The target is an endonuclease domain-containing protein from Saprospirales.

Target sequence: MSYKTVLELARWMRTNPTPAEQIFWSKVRNKKFYGLKFYRQYIIEHSNILGSKSFFISDFYCHQGKTIIEIDGDIHHYQMEYDQLREERLIEMEYNILRFENDLVLNNWNAVESELKRKLLL

Starting antibody Fv, numbered sequentially along each chain: VH: QVQLLESGGGLVQPGRSLRLSCAASGFTLNNYYMHWVRQPPGKGLEWVSGSSPGGSSTVYADSVKGRFTISRDSAKNSLHLQMNSLRVEDTALYYCAKVDLKFVLGVGKHHAFGIWGQGTMVTVSS VL: AIRMTQSPSSLSASVGDRVTITCRASQSIFDFLNWYQQKPGKAPNLLIYAADKLQSGVPSRFSGSGSGTDFTLTISSLQPEDFATYYCQQGIRDSTTFGGGTKVEIK

The predicted pose of the binder on its target:
Amino acid sequence: MSYKTVLELARWMRTNPTPAEQIFWSKVRNKKFYGLKFYRQYIIEHSNILGSKSFFISDFYCHQGKTIIEIDGDIHHYQMEYDQLREERLIEMEYNILRFENDLVLNNWNAVESELKRKLLL
Amino acid sequence: QVQLLESGGGLVQPGRSLRLSCAASGFTLNNYYMHWVRQPPGKGLEWVSGSSPGGSSTVYADSVKGRFTISRDSAKNSLHLQMNSLRVEDTALYYCAKVDLKFVLGVGKHHAFGIWGQGTMVTVSS
Amino acid sequence: AIRMTQSPSSLSASVGDRVTITCRASQSIFDFLNWYQQKPGKAPNLLIYAADKLQSGVPSRFSGSGSGTDFTLTISSLQPEDFATYYCQQGIRDSTTFGGGTKVEIK
């Protein structure tokens, strides 16, 4: 996939957020979370083999701690061996990956906030 | 063995209510995106409603919004559809479907329905 | 909502024929397009996901192509078990829509 197409997809996802993404963004946008800057639908190039580039789009990203944030209720049920290899590459690139279930974001922001503070501010 | 079994269909008059159930076995339903899809007799598939893992995010087709409510019962490992103010055009076979979350182009999450139940028939008629 | 227009609504073909079915989205859905097969009295089965990726256990005579708004399902050599109704479906987010279906009948 070309980088241009990945940009278009990321833009589409920013303008078509899930309810959980809307709530998370409302809490962290404009440096509202302890002065930290968050990005949504952040593009990471995770491989480039002979000019053939592969990308990952994270739900959210914070430069503090090089932290990818995924909001996904099915974080333990990736069914494809390929998806596991991609996650391993991100870890090799020294990204930290923090995952929250949709339910937690929607219904218990205090728990999400506590975990974000613990991971990003310590 | 992963299975979905719908129940609760029947014959009802317009304006009445029905509650559909979808029992899941072989997996924890609350961990997955789940949907209702219906099929009027002799017609095509029509998406009805979807529920995120844990049930806190729900979406509805415009044709049922405000009348239908999707929900989960984690104790029973089941998905439900409360159908109020039923209309003749709601007559259909109602399927429960489990999403196999797929990554499109390595960059996005993709909703594909990998497991379906056999359906439960709802008939709305005077 | 993203509208999915499927064409043709029905077709007649013989065993061995090459069959082509098209699906058009009202706006770009990138590659977030699935194809399903449904036989009478049965639930749909997933054939192809992400426009061109074959679901496990699906025969290689089935193939998908397209991106953006225009998509095609092809059966390279129709077999007796392939007489069924086929649906496209956009799966870009948690809200989804199906095409109207294409019934493939024996000639």
């Amino acid at each position: 996939m070309s980088y241009k197409t990945v940009l278009e997809l990321a833009r589409w996802m920013r303008t078509n957020p899930t309810p959980a993404e809307q709530i998370f963004w409302s809490k962290v946008r404009n440096k509202k979370f302890y002065g930290l800057k968050f990005y949504r639908q952040y593009i990471i190039e995770h491989s480039n083999i002979l000019g053939s580039k592969s990308f990952f789009i994270s739900d959210f990203y914070c430069h503090q701690g090089k932290t990818i944030i995924e909001i996904d209720g099915d974080i333990h049920h990736y069914q494809m061996e390929y998806d596991q290899l991609r996650e391993e590459r991100l870890i090799e690139m020294e990204y930290n990956i923090l995952r929250f279930e949709n339910d937690l974001v929607l219904n218990n922001w205090n728990a999400v906030e506590s975990e974000l503070k613990r991971k990003l501010l310590l | 063995q992963v299975q979905l079994l719908e129940s609760g269909g029947g014959l009802v008059q317009p304006g009445r209510s029905l509650r559909l159930s979808c029992a899941a076995s072989g997996f924890t339903l609350n961990n997955y995106y789940m949907h209702w899809v219906r099929q009027p007799p002799g017609k095509g598939l029509e998406w009805v409603s979807g529920s995120s893992p844990g049930g806190s995010s729900t979406v509805y087709a415009d044709s049922v919004k405000g009348r239908f409510t999707i929900s989960r019962d984690s104790a029973k490992n089941s998905l439900h559809l409360q159908m109020n103010s039923l209309r003749v055009e709601d007559t259909a076979l109602y399927y429960c479907a489990k999403v196999d979350l797929k990554f499109v182009l390595g960059v996005g999450k993709h909703h594909a329905f990998g497991i379906w139940g056999q359906g439960t028939m709802v008939t709305v008629s005077s | 909502a993203i509208r999915m227009t499927q064409s043709p609504s029905s077709l007649s073909a013989s065993v061995g024929d090459r069959v082509t079915i098209t699906c058009r989205a009202s706006q770009s859905i990138f590659d977030f397009l699935n194809w399903y097969q449904q036989k009478p009295g049965k639930a749909p089965n997933l054939l192809i996901y992400a426009a061109d990726k074959l679901q496990s256990g699906v025969p290689s005579r089935f193939s998908g192509s397209g991106s953006g708004t225009d998509f095609t399902l092809t059966i390279s050599s129709l077999q007796p078990e392939d007489f069924a109704t086929y649906y496209c479906q956009q799966g870009i987010r948690d809200s989804t829509t199906f095409g109207g279906g294409t019934k493939v009948e024996i000639k």

All structures and outcomes described here are computed predictions, untested by experiment.

## Trial 1: Heavy-chain Y32S

Heavy-chain Y32, in CDR-H1, rested against target D74. Replacing it with serine left predicted binding about the same, and the starting design remained the baseline. Serine made no stable contact with the target, suggesting that the tyrosine ring had contributed little.

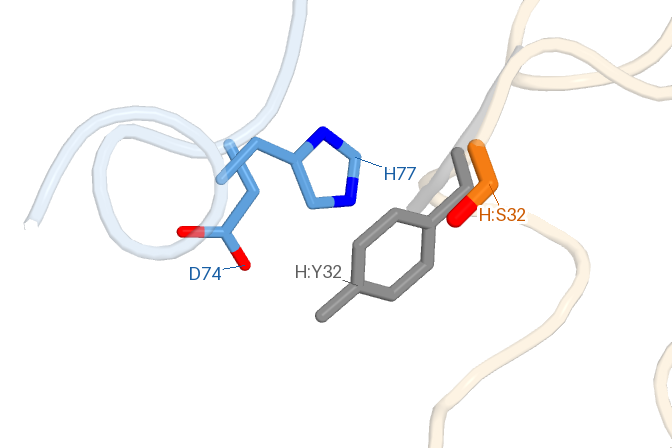
Heavy-chain Y32S near target D74 and H77, with the old side chain gray, the new one orange and target residues blue. Only one of the repeated predictions is pictured each time, with dashes for its possible hydrogen bonds; the text goes by what most predictions agree on, which may be fewer bonds.

## Trial 2: Light-chain F30W

Light-chain F30, in CDR-L1, lay against E8, L9 and W12 on a target helix. With tryptophan in its place, the binder was predicted to outperform the baseline. W30 kept those contacts and added a hydrogen bond to the backbone of target T5, although heavy-chain V107 lost contact with target F55. The indole probably suited this helix because it combines a broad nonpolar face with a hydrogen-bond donor. F30W was carried forward.

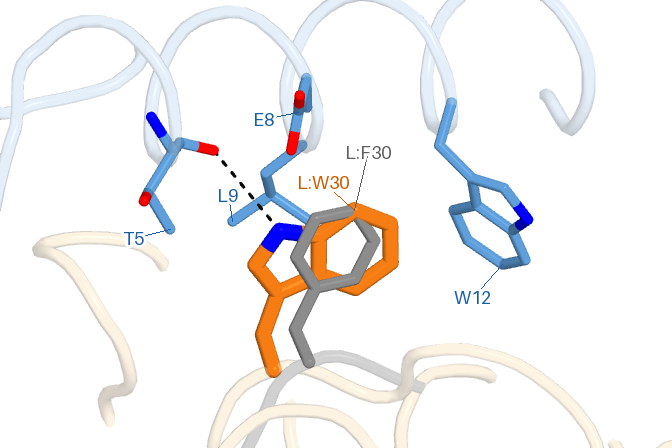
Light-chain F30W with target T5, E8, L9 and W12.

## Trial 3: Heavy-chain K109L

Heavy-chain K109, in CDR-H3, formed a salt bridge with target D59 and a hydrogen bond to the backbone of target I71. Substituting leucine moved predicted binding downward. Leucine touched target M13, and nearby heavy-chain residues gained contacts with target I75 and Y82. These apparently could not replace a positive charge facing an acidic patch, so lysine stayed.

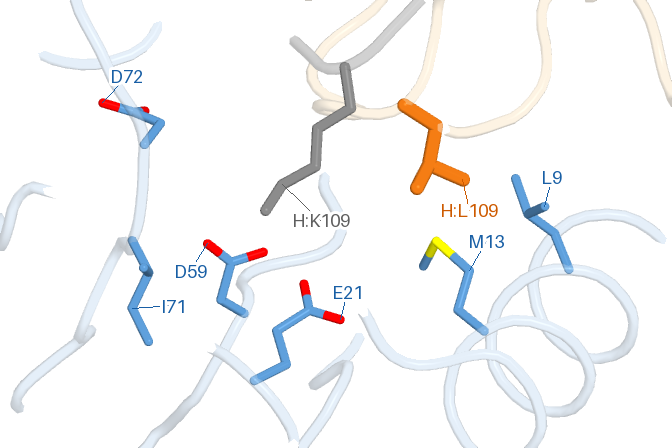
Heavy-chain K109L with target M13, D59, I71 and D72.

## Trial 4: Heavy-chain S57A and light-chain W30Y

Alanine replaced heavy-chain S57, a CDR-H2 residue that grazed target P19 and L106. Tyrosine replaced light-chain W30, which engaged target T5, E8, L9 and W12. The variant was predicted to bind far less strongly than the baseline and was dropped. It could not be placed reliably on the target, leaving its contacts unknown. Losing the indole was a plausible cause, but the two substitutions were not tested separately.

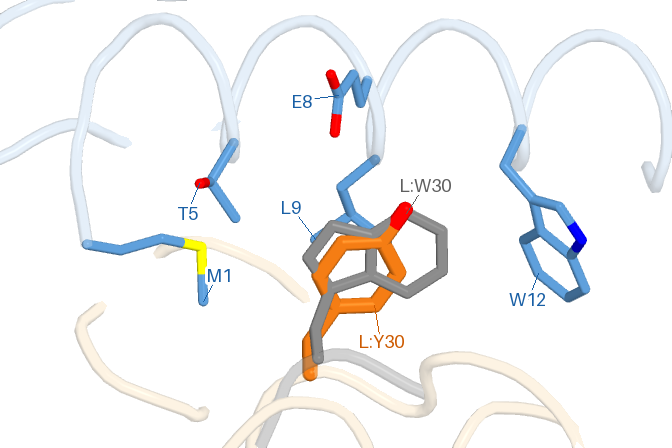
Light-chain W30Y with target T5, E8, L9 and W12.

## Trial 5: Heavy-chain K102H

Heavy-chain K102, in CDR-H3, had no persistent partner on the target. When it became histidine, binding was predicted to weaken, and the baseline was kept. Histidine gained a contact with target M80, so the contacts did not explain the decline.

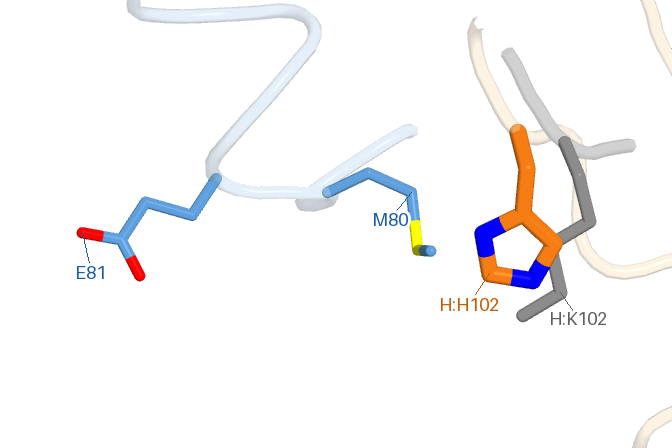
Heavy-chain K102H with target M80 and E81.

## Trial 6: Light-chain W30P and R93H

Light-chain W30 covered the target helix at T5, E8, L9 and W12. Light-chain R93, in CDR-L3, lay against target W12 and T18, hydrogen-bonded to the N16 backbone and formed a salt bridge with E21. Together, W30P and R93H greatly weakened predicted binding and were discarded. No dependable model of the complex emerged. Proline lacks the aromatic surface of tryptophan, and histidine is shorter than arginine and mostly neutral, so either could have contributed.

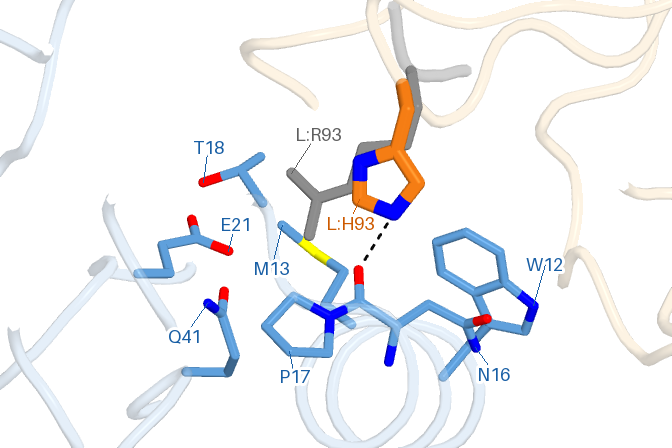
Light-chain R93H with target W12, N16, T18 and E21.

## Trial 7: Heavy-chain P53G, F103M and V107K

Heavy-chain P53, in CDR-H2, sat against target G73. In CDR-H3, F103 contacted target Y82, D83 and R86, while V107 contacted target M13 and I57. With all three substitutions, the binder was predicted to surpass the baseline.

G53 only brushed target G73, and M103 retained target Y82 and R86. K107 kept the contacts of valine while adding hydrogen bonds to target Q41 and the I57 backbone, and a salt bridge with D59. Lysine can lay its hydrocarbon stem on nonpolar residues while its tip reaches polar ones. This may have helped, though the gain belonged to the three substitutions jointly, and all were carried forward.

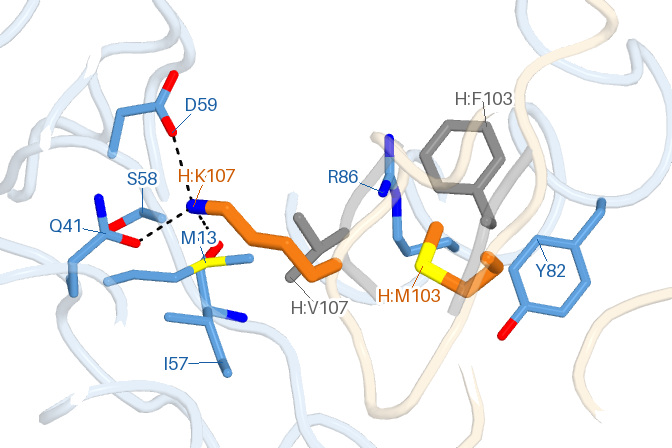
Heavy-chain V107K and F103M with target M13, Q41, I57, D59, Y82 and R86.

## Trial 8: Heavy-chain Y32L and light-chain D94E

Heavy-chain Y32 now leaned on target H77, while light-chain D94, in CDR-L3, had no regular target contact. With Y32L and D94E, predicted binding rose, and both entered the baseline.

L32 contacted target D74, and E94 remained without a partner. Elsewhere in the heavy chain, N31 reached target E101, while S56 and M103 lost their packing against target D103 and Y82, respectively. This exchange offered no clear explanation, and neither substitution could be credited alone.

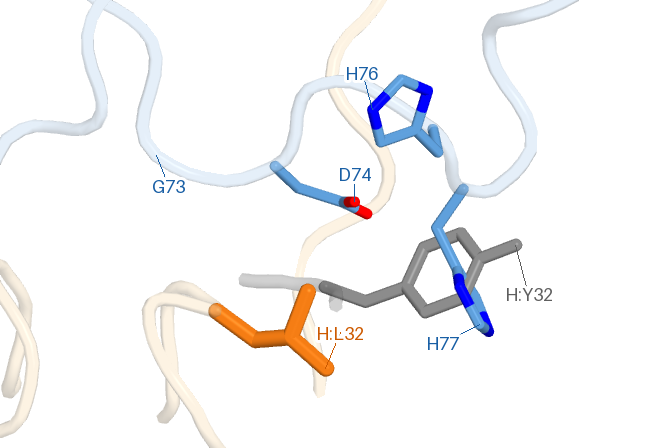
Heavy-chain Y32L with target G73, D74, H76 and H77.

## Trial 9: Heavy-chain N31R and D100N

Heavy-chain N31, in CDR-H1, touched target E101, whereas D100, in CDR-H3, made no lasting target contact. The variant carrying N31R and D100N bound far less strongly than the baseline in the prediction and was set aside.

R31 formed a salt bridge with target E101, and N100 grazed target M80. However, the antibody shifted, separating heavy-chain L105 from target L9 and heavy-chain K107 from target M13 and Q41. The disturbance of CDR-H3 may have outweighed the new charge pair.

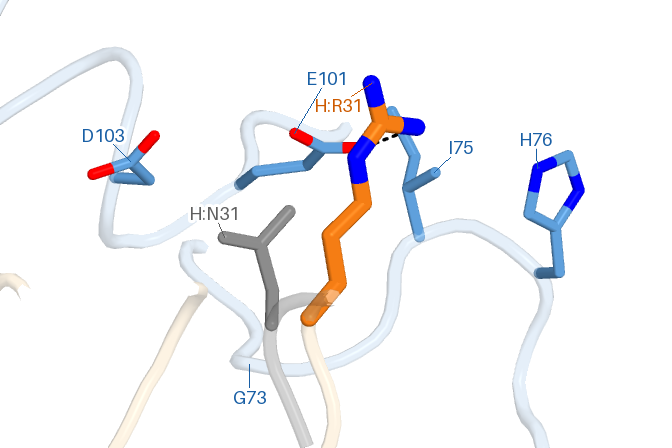
Heavy-chain N31R with target H76, E101 and D103.

## Trial 10: Heavy-chain S56T and K109R

Heavy-chain S56, in CDR-H2, touched target L106 and hydrogen-bonded to N107. Heavy-chain K109 paired with target D59 and D72 and bonded to the I71 backbone. When S56T and K109R were applied, binding was expected to weaken sharply, so neither was kept.

T56 instead bonded to target D103, and heavy-chain N31 lost target E101. R109 preserved the interactions of lysine and added packing against target D72. The altered CDR-H2 contacts or the bulkier arginine could have been responsible: even conservative substitutions can be costly.

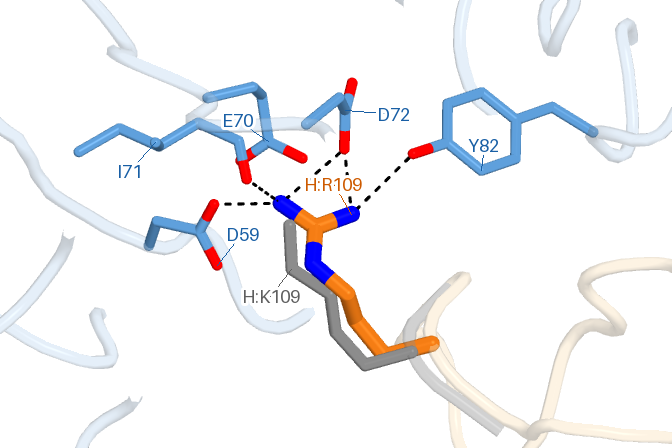
Heavy-chain K109R with target D59, E70, I71 and D72.

## Trial 11: Light-chain Y49L

Light-chain Y49, a framework residue, made only glancing contact with target Y82. Its substitution by leucine greatly weakened predicted binding and was rejected.

Leucine had no stable target contact, and the antibody changed position. Heavy-chain L105 lost target M1 and L9, and heavy-chain K107 lost target M13. New interactions, including a salt bridge from heavy-chain K109 to target E21, did not compensate. The tyrosine may have mattered mainly as a support for CDR-H3.

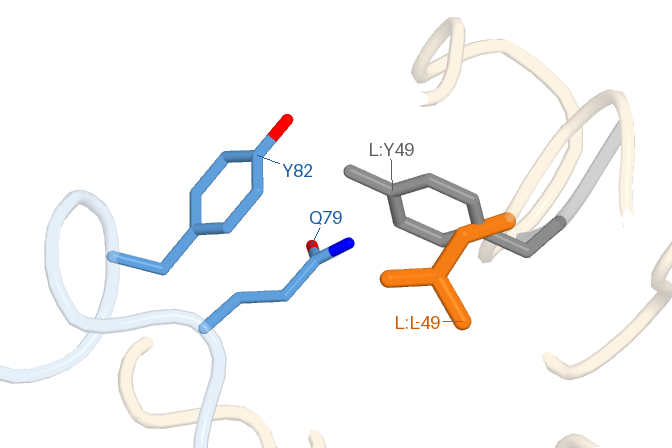
Light-chain Y49L with target Q79 and Y82.

## Trial 12: Heavy-chain L105D and light-chain Q27M

Heavy-chain L105, in CDR-H3, rested on target M1 and L9, while light-chain Q27, in CDR-L1, just reached target W12. With L105D and Q27M, the binder outperformed the baseline in the prediction, and both were carried forward.

M27 settled against target W12, whereas D105 only skimmed target F55 and F56. Heavy-chain K107 exchanged its interactions with target M13, Q41 and D59 for contacts with M1 and V6 and a hydrogen bond to the F55 backbone. Better nonpolar coverage of W12, the rearranged CDR-H3 contacts, or both could have produced the gain.

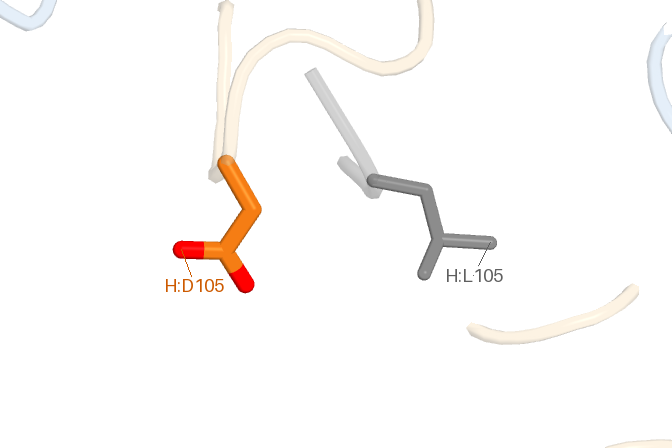
Heavy-chain L105D, with the previous binder superimposed on the new pose and no target residue close enough to draw.

## Trial 13: Light-chain R93M

Light-chain R93 still engaged target W12, T18, E21 and the N16 backbone. With methionine there, predicted binding fell, and arginine was retained. Methionine kept only the W12 contact, suggesting that the charged, hydrogen-bonding tip of arginine mattered. Heavy-chain K107 also returned to target M13, Q41 and D59, so the change was not purely local.

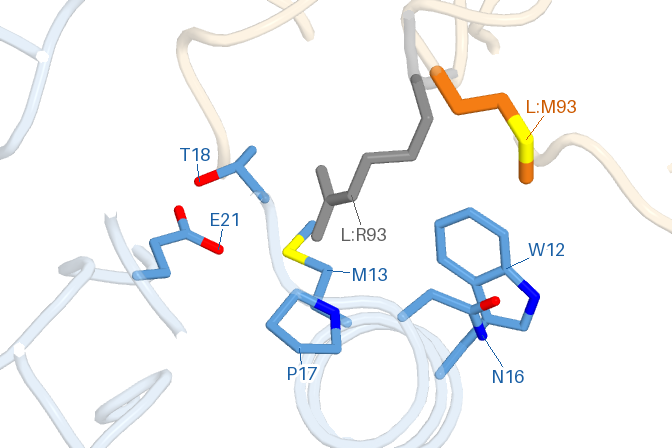
Light-chain R93M with target W12, N16, T18 and E21.

## Trial 14: Light-chain R93Y

Tyrosine next replaced the same arginine, with its contacts to target W12, N16, T18 and E21. This variant was predicted to bind far more weakly than the baseline and was not adopted.

Tyrosine lay against target W12, N16, P17 and T18 and hydrogen-bonded to the backbone from N16 to T18, but formed no salt bridge with E21. Heavy-chain K107 switched partners as it had with R93M. Both results suggested that this site favored a positive charge over additional neutral contacts.

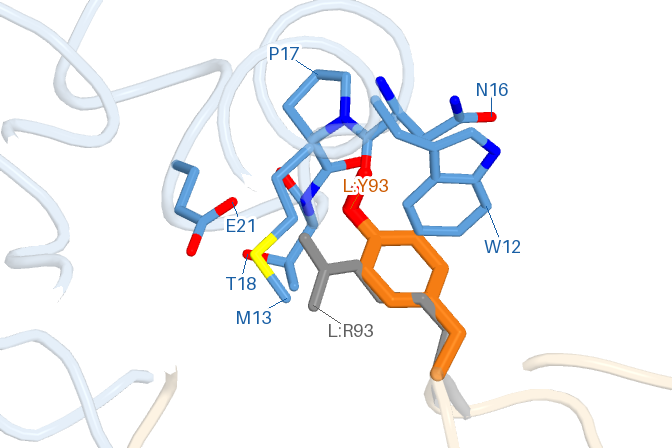
Light-chain R93Y with target W12, N16, P17, T18 and E21.

## Trial 15: Heavy-chain G106I and light-chain D31I

Heavy-chain G106, in CDR-H3, shared a backbone-to-backbone hydrogen bond with target I57. Light-chain D31, in CDR-L1, lightly touched target M1. When both became isoleucine, predicted binding weakened greatly, and the baseline stood.

I106 kept the hydrogen bond and contacted target M1, V6, L9 and I57, while I31 also met M1. Heavy-chain K107 regained target M13 but lost M1, V6 and its bond to the F55 backbone. The added bulk may have displaced this lysine, although neither substitution was tested alone.

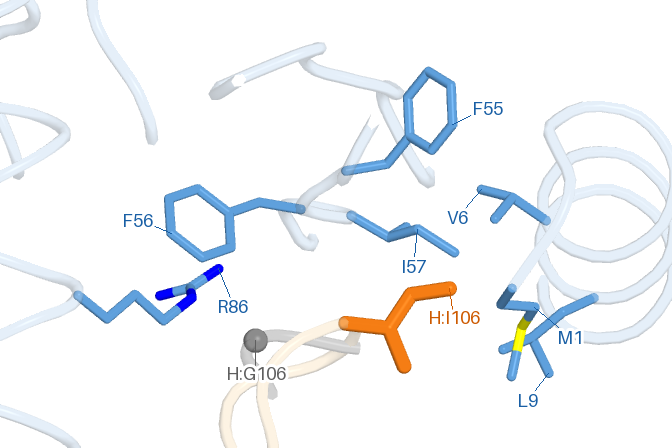
Heavy-chain G106I with target M1, V6, L9, F55 and I57.

## Trial 16: Heavy-chain S57M and L101M

Heavy-chain S57 contacted target P19, and L101, in CDR-H3, grazed target G73. With methionine at both positions, the binder was predicted to underperform the baseline, and neither was kept.

M57 extended across target P19, N102 and L106, while M101 had no consistent partner. Heavy-chain K109 gained a salt bridge with target E70, but heavy-chain K107 lost its packing and hydrogen bond with target F55. That loss may have offset the additions.

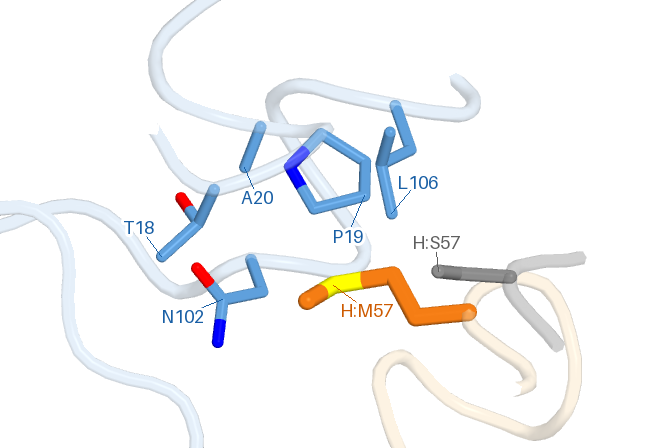
Heavy-chain S57M with target P19, N102 and L106.

## The final design and the target's preferences

The best design came from trial 12 and was predicted to bind far better than the starting antibody. It carried heavy-chain Y32L, P53G, F103M, L105D and V107K, with light-chain Q27M, F30W and D94E.

Final sequence: VH: QVQLLESGGGLVQPGRSLRLSCAASGFTLNNLYMHWVRQPPGKGLEWVSGSSGGGSSTVYADSVKGRFTISRDSAKNSLHLQMNSLRVEDTALYYCAKVDLKMVDGKGKHHAFGIWGQGTMVTVSS VL: AIRMTQSPSSLSASVGDRVTITCRASMSIWDFLNWYQQKPGKAPNLLIYAADKLQSGVPSRFSGSGSGTDFTLTISSLQPEDFATYYCQQGIRESTTFGGGTKVEIK

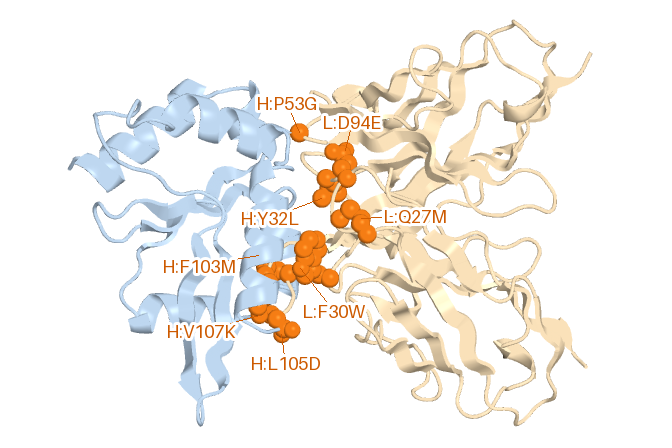
The final complex, with the target pale blue, the binder pale orange and side chains that differ from the start shown as orange spheres.

The predictions favored aromatic and nonpolar side chains over the target helix bearing L9 and W12. Light-chain W30 had the clearest support and was accompanied by M27, F32 and I92. They also favored positive charges at particular acidic sites: light-chain R93 facing target E21, and heavy-chain K109 facing target D59 and D72.

Along the target strand from F55 to I57, the preferred arrangement was a small heavy-chain G106 beside a long, flexible K107, though this evidence came from combined substitutions. Heavy-chain N31, Y33 and S56 supplied hydrogen bonds to target E101, N102 and N107, while heavy-chain position 32 tolerated quite different side chains.

The predictions argued against neutralizing light-chain R93 or heavy-chain K109 and, less certainly, against crowding heavy-chain K107. They also favored keeping light-chain Y49 and heavy-chain K102, despite their scant contact with the target. Extra contacts alone were a poor guide, since several variants gained them and still lost predicted binding strength.